# A nanobody against a ribosome hibernation-promoting factor

The surface covered by this nanobody combined one face of a helix, rich in nonpolar and acidic side chains, with nearby β-strands. It belonged to an HPF/YfiA-family ribosome hibernation-promoting factor from an unclassified Minwuia. Structures and changes in binding were all predicted; none was measured.

Target sequence: MKITIEGKQIDLGDALRQRAEERIVDAVGKYFGDGIDGSITFSRNGQMIQADCAVHIGHDIFLKSQGSDSDAHGAFDLAAERIEKQLRRYKRRLKDHHARQKQDGLANLMAQDYTLASDDNETETDDLETGGADAHPVIIAETTATVPSCTVSDAVMRLDLANQSALMFRNLGNDRLNVVYRRSDGHIGWIDPAKA

Starting nanobody: QVQLVESGGGVVQAGGSLRLSCAASGSLKGVAYMAWYRQAPGNVRRLVAAIFIEGGSTNYEDSVRGRFTISRDNAENTVSLQMNSLKPEDTAIYYCNVRKINKEEGIIYASWGQGTQVTVSS

Numbering runs sequentially along each chain, without an antibody scheme. The nanobody's CDR1, CDR2 and framework met the target helix around S153–L161, while CDR3 paired with the target strand at H187–W190. Each mutant was made from the best design so far, the incumbent, and compared with it.

## CDR2 and the CDR3 turn

The first mutant combined F52M, E54R and G106R. In CDR2, F52 had rested on target S153 and M157, and E54 on target G58; in CDR3, G106 had shared a backbone hydrogen bond with target W190. Against the incumbent, the mutant roughly tied on predicted affinity and was not kept. M52 added target D154, and R106 kept the backbone bond while forming a salt bridge with target D192. However, R54 found no steady partner, and binder I101 and K103 left target D60 and F62. Gains and losses may have cancelled.

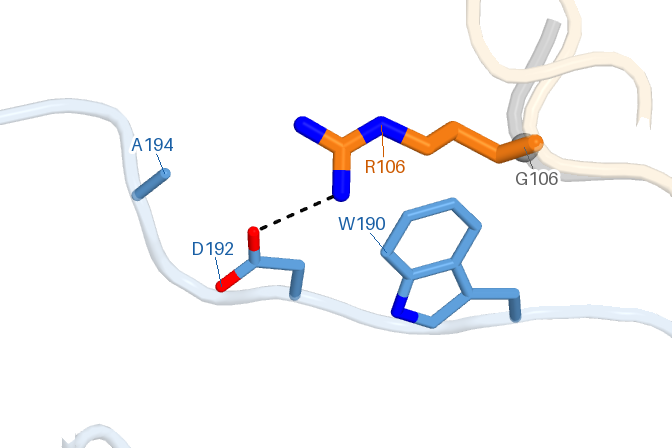
G106R beside target W190 and D192, with the old side chain gray, the new one orange and target residues blue. In every panel, a dashed line is a polar contact in that particular model; the text follows the consensus of the predictions, so the two can differ.

## The CDR3 strand and the helix face

I108N, Y109D and A110I changed consecutive CDR3 residues. I108 had packed against target I188 and paired with its backbone, while Y109 and the backbone of A110 had engaged target H187. Relative to the incumbent, these mutations greatly weakened the predicted association. No reliable binding pose emerged, so new contacts could not be read. Polar side chains at 108 and 109 may have stripped the paired strands of nonpolar support.

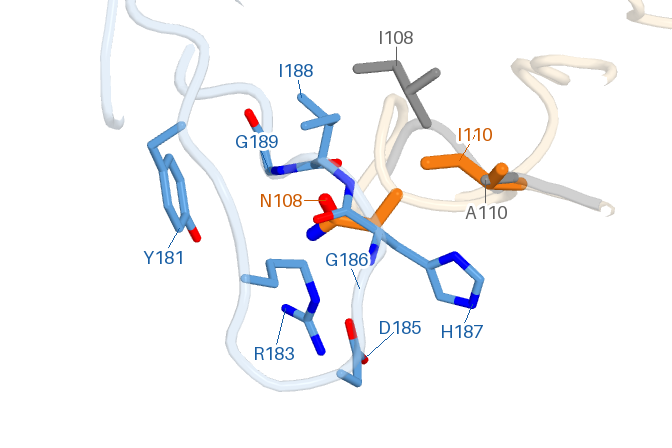
I108N and A110I near target H187 and I188.

R99L, Y109L and A110L placed leucines in CDR3. R99 had touched target V156 and formed a salt bridge with target D160; the other two had contacted target H187. According to the structural model, binding decreased sharply, and the nanobody could not be placed with confidence. Leucine cannot replace an ionic bond, which is one plausible cause.

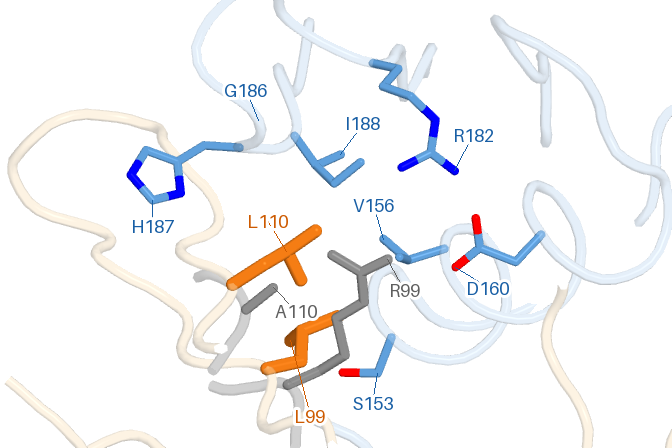
R99L and A110L with target V156, D160 and H187.

Y33D, F52Q and I108P spanned all three CDRs. Y33 had touched target S153, F52 the same helix, and I108 target I188. Predicted binding worsened greatly, with no dependable pose. Proline lacks the amide hydrogen used in strand pairing, and D33 would bring negative charge toward an acidic helix; either could have contributed.

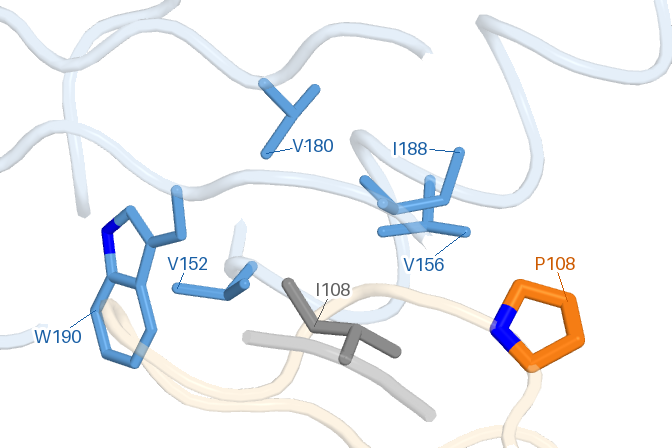
I108P among target V152, V156, I188 and W190.

F52V and I108L kept both sites nonpolar, where F52 had covered target M157 and I108 had lain on target I188. In terms of binding, the pair was predicted to make the nanobody far inferior to the incumbent. Its placement was uncertain. Shape may have mattered: valine has little reach, and leucine lacks the β-branching that suits isoleucine to strands.

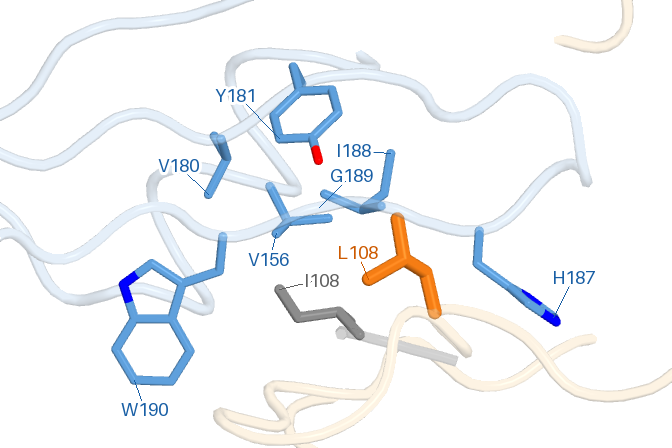
I108L near target V156, I188 and W190.

G106N, I107D and I108L altered the stretch that had paired with target W190 and I188, with I107 lying on target R183 and H187. Against the incumbent, this mutant lost heavily on predicted affinity and had no credible pose. Aspartate might seem suited to the target arginine, but it is a poor strand former. I108L again came under suspicion, though it was never tested alone.

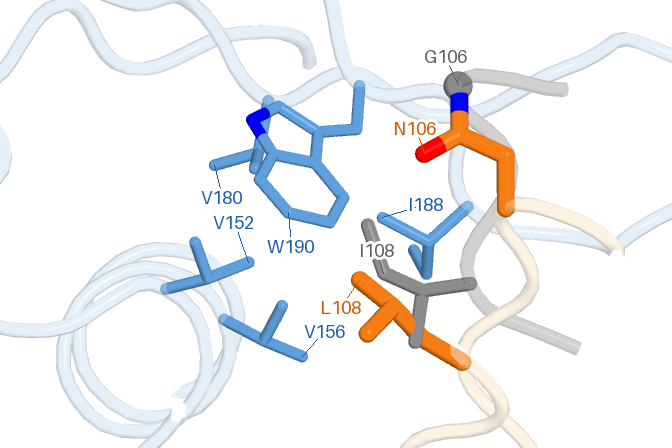
I108L and G106N near target I188 and W190.

## CDR1 and the rim of the site

K29F changed a CDR1 lysine with no steady target contact, and E54R replaced the glutamate on target G58. Relative to the incumbent, the pair weakened the modelled association. The pose shifted, and neither new side chain found a lasting partner. Binder Y33 traded target S153 for V156 and D160, while binder I101 and K103 again left target D60 and F62. Both E54R mutants shared those losses, suggesting that this mutation unsettled the rim.

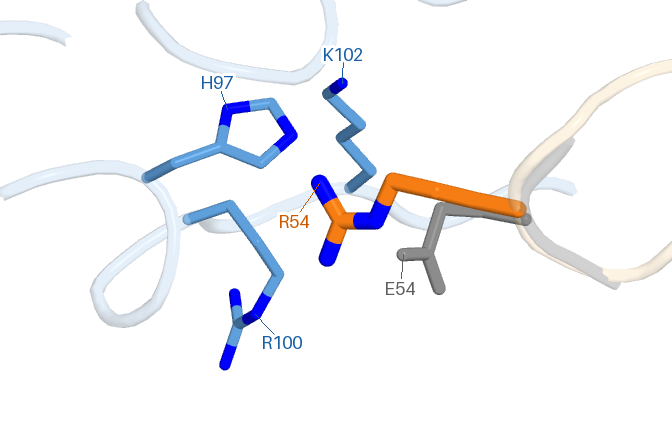
E54R with target H97, R100 and K102.

A32L enlarged a CDR1 alanine that had only grazed target S153, and G106V replaced the glycine bonded to target W190. According to the structural model, binding fell steeply, leaving no trustworthy pose. Leucine may have crowded the helix, or branched valine may have strained the CDR3 turn.

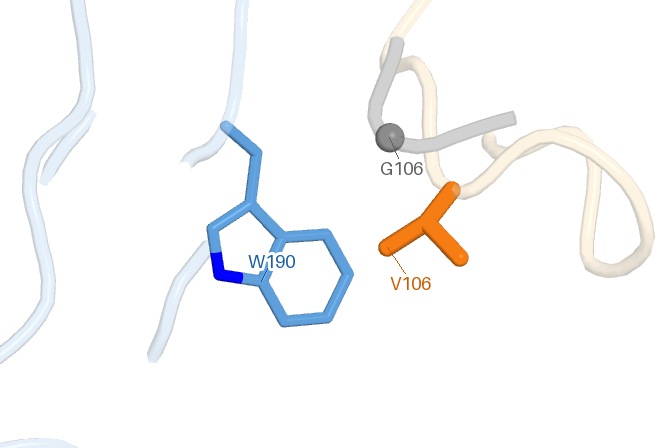
G106V beside target W190.

A32L was next combined with F52M and Y109P. A32 and F52 had bordered target S153, and Y109 had lain on target H187. Computed binding became much worse, and the complex was poorly defined. Since M52 had been accommodated in the first mutant, likelier causes were bulk at 32 or a proline interrupting the CDR3 strand.

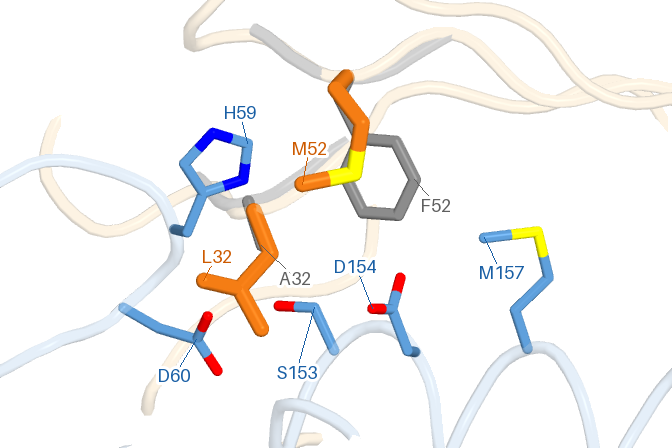
F52M and A32L near target S153, D154 and M157.

## The helix and the strand around W190

F52M, Y109E and A110Q changed the phenylalanine on the target helix and both the tyrosine and alanine at target H187. The set was expected to leave the nanobody far inferior to the incumbent as a binder. No convincing pose was found. Losing the aromatic ring at 109 or crowding position 110 could explain this, but the two could not be separated.

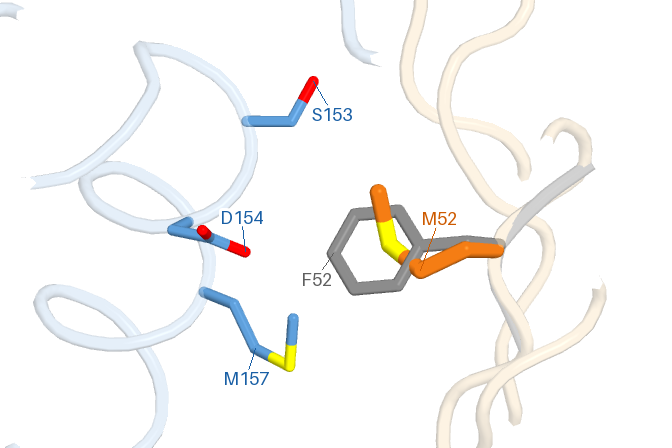
F52M against target S153, D154 and M157.

I101K and G106N both lay in CDR3, where I101 had packed on target D60 and W190, and G106 had bonded to the same tryptophan. Against the incumbent, the mutant lost by a wide margin on predicted affinity, with its position unresolved. Lysine could in principle pair with target D60, but perhaps made a poor substitute for isoleucine against the tryptophan ring.

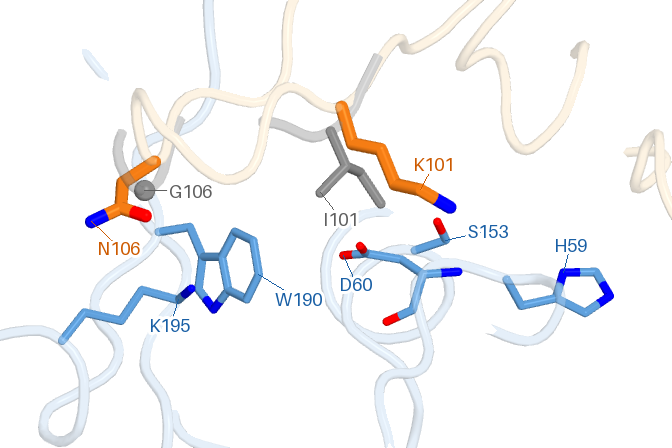
I101K and G106N near target D60 and W190.

Y33T, N59A and R99L shortened side chains facing the helix. Y33 had touched target S153, N59 in CDR2 target M157, and R99 target V156 and D160. Relative to the incumbent, they severely weakened the predicted association, and no pose could be trusted. Reduced helix coverage and, once again, removal of the R99 salt bridge were plausible reasons.

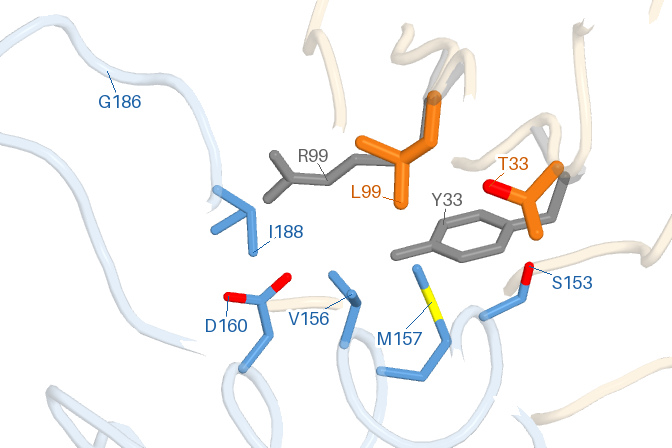
R99L and Y33T facing target S153, V156, M157 and D160.

F52T, G106V and A110S replaced residues that had contacted target M157, W190 and H187, respectively. According to the structural model, binding dropped drastically, without a well-defined complex. Like valine before it, threonine at 52 may have been too short to cover the helix, although G106V was also a recurring suspect.

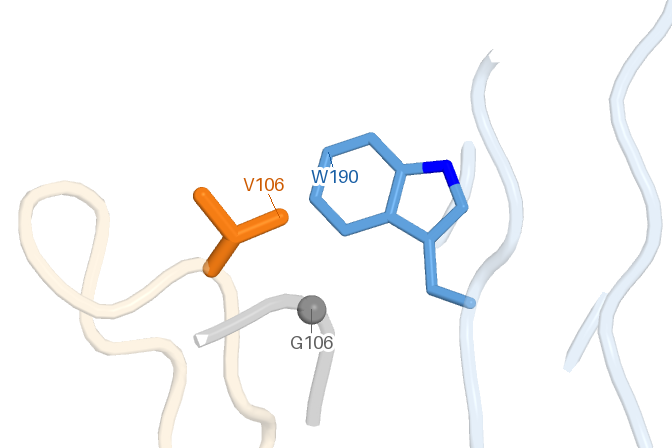
G106V next to target W190.

## The sheet around F62 and the CDR2 face

K29F, K103P and G106R came together next. K29 had lacked a steady partner, K103 in CDR3 had packed on target F62 and W190, and G106 had bonded to the W190 backbone. Predicted binding improved, and this mutant became the incumbent.

F29 now lay across target D37, G38, A54, V55, H56 and F62, where small side chains presumably left room for its ring. It had made no such contacts alongside E54R, so context appeared to matter. P103 retained the lysine's packing partners and may have stiffened the loop. R106 kept the backbone bond, packed on target W190 and formed a salt bridge with target D192. Binder E104 also gained a salt bridge to target K64, while binder I107 left target H187. No single mutation could be credited.

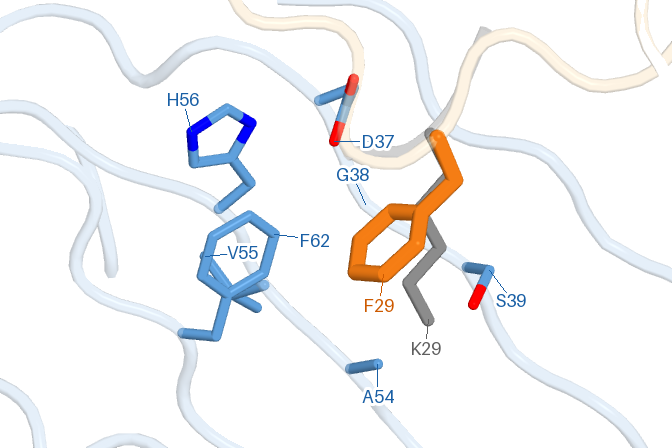
K29F over target D37, G38, A54, V55, H56 and F62.

F52M and I53A were made in CDR2 of this new incumbent, where F52 had packed on target S153, D154 and M157, and I53 had barely reached target I36. In terms of binding, the pair was predicted to make the nanobody far superior to the incumbent, and both mutations were kept.

The new residues had the same partners as the old, so their contacts did not explain the gain. Nearby, the backbone of binder V31 gained a hydrogen bond to target D37, binder A32 settled on target S153, and binder Y33 moved from S153 to V156; binder P103 left target W190. Flexible methionine and smaller alanine may have let CDR1 seat more closely.

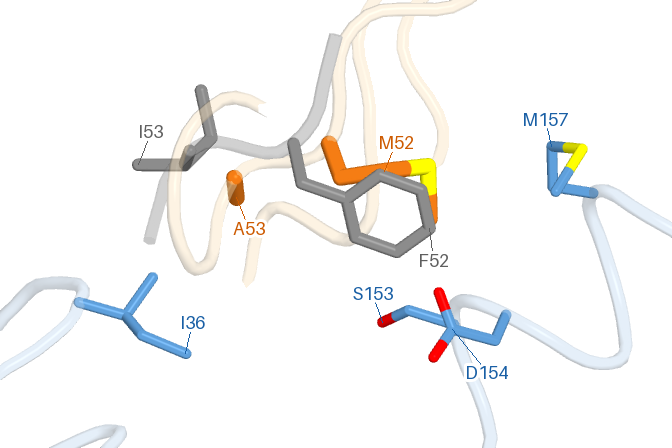
F52M and I53A with target I36, S153, D154 and M157.

## What the target wants from a binder

The best design carried K29F, F52M, I53A, K103P and G106R, and was predicted to bind far better than the start, with a confidently modelled interface.

Final nanobody: QVQLVESGGGVVQAGGSLRLSCAASGSLFGVAYMAWYRQAPGNVRRLVAAIMAEGGSTNYEDSVRGRFTISRDNAENTVSLQMNSLKPEDTAIYYCNVRKINPEERIIYASWGQGTQVTVSS

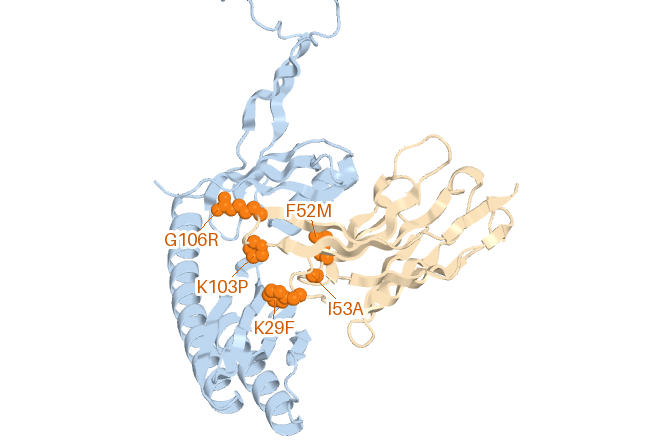
The final complex, with the target pale blue, the binder pale orange and side chains that differ from the start as orange spheres.

The predictions favored an intact CDR3 strand along target H187–W190, with isoleucines at 107 and 108, tyrosine at 109 and alanine at 110, supported by nonpolar I101 against target W190. On the helix, they favored binder Y33, Y37 and R99 around target D160, and a long nonpolar residue at 52 over target M157. At the rim, they favored aromatic F29 on the sheet, proline at 103 beside target F62, arginine at 106 for target D192, and small residues at 32 and 53.

The predictions argued against prolines or acidic residues within the paired strand, leucine at 32, 99 or 108, short side chains at 52, arginine at 54, lysine at 101, and valine or asparagine at 106. Every mutation was tested in company, so these preferences remain inferences from combinations.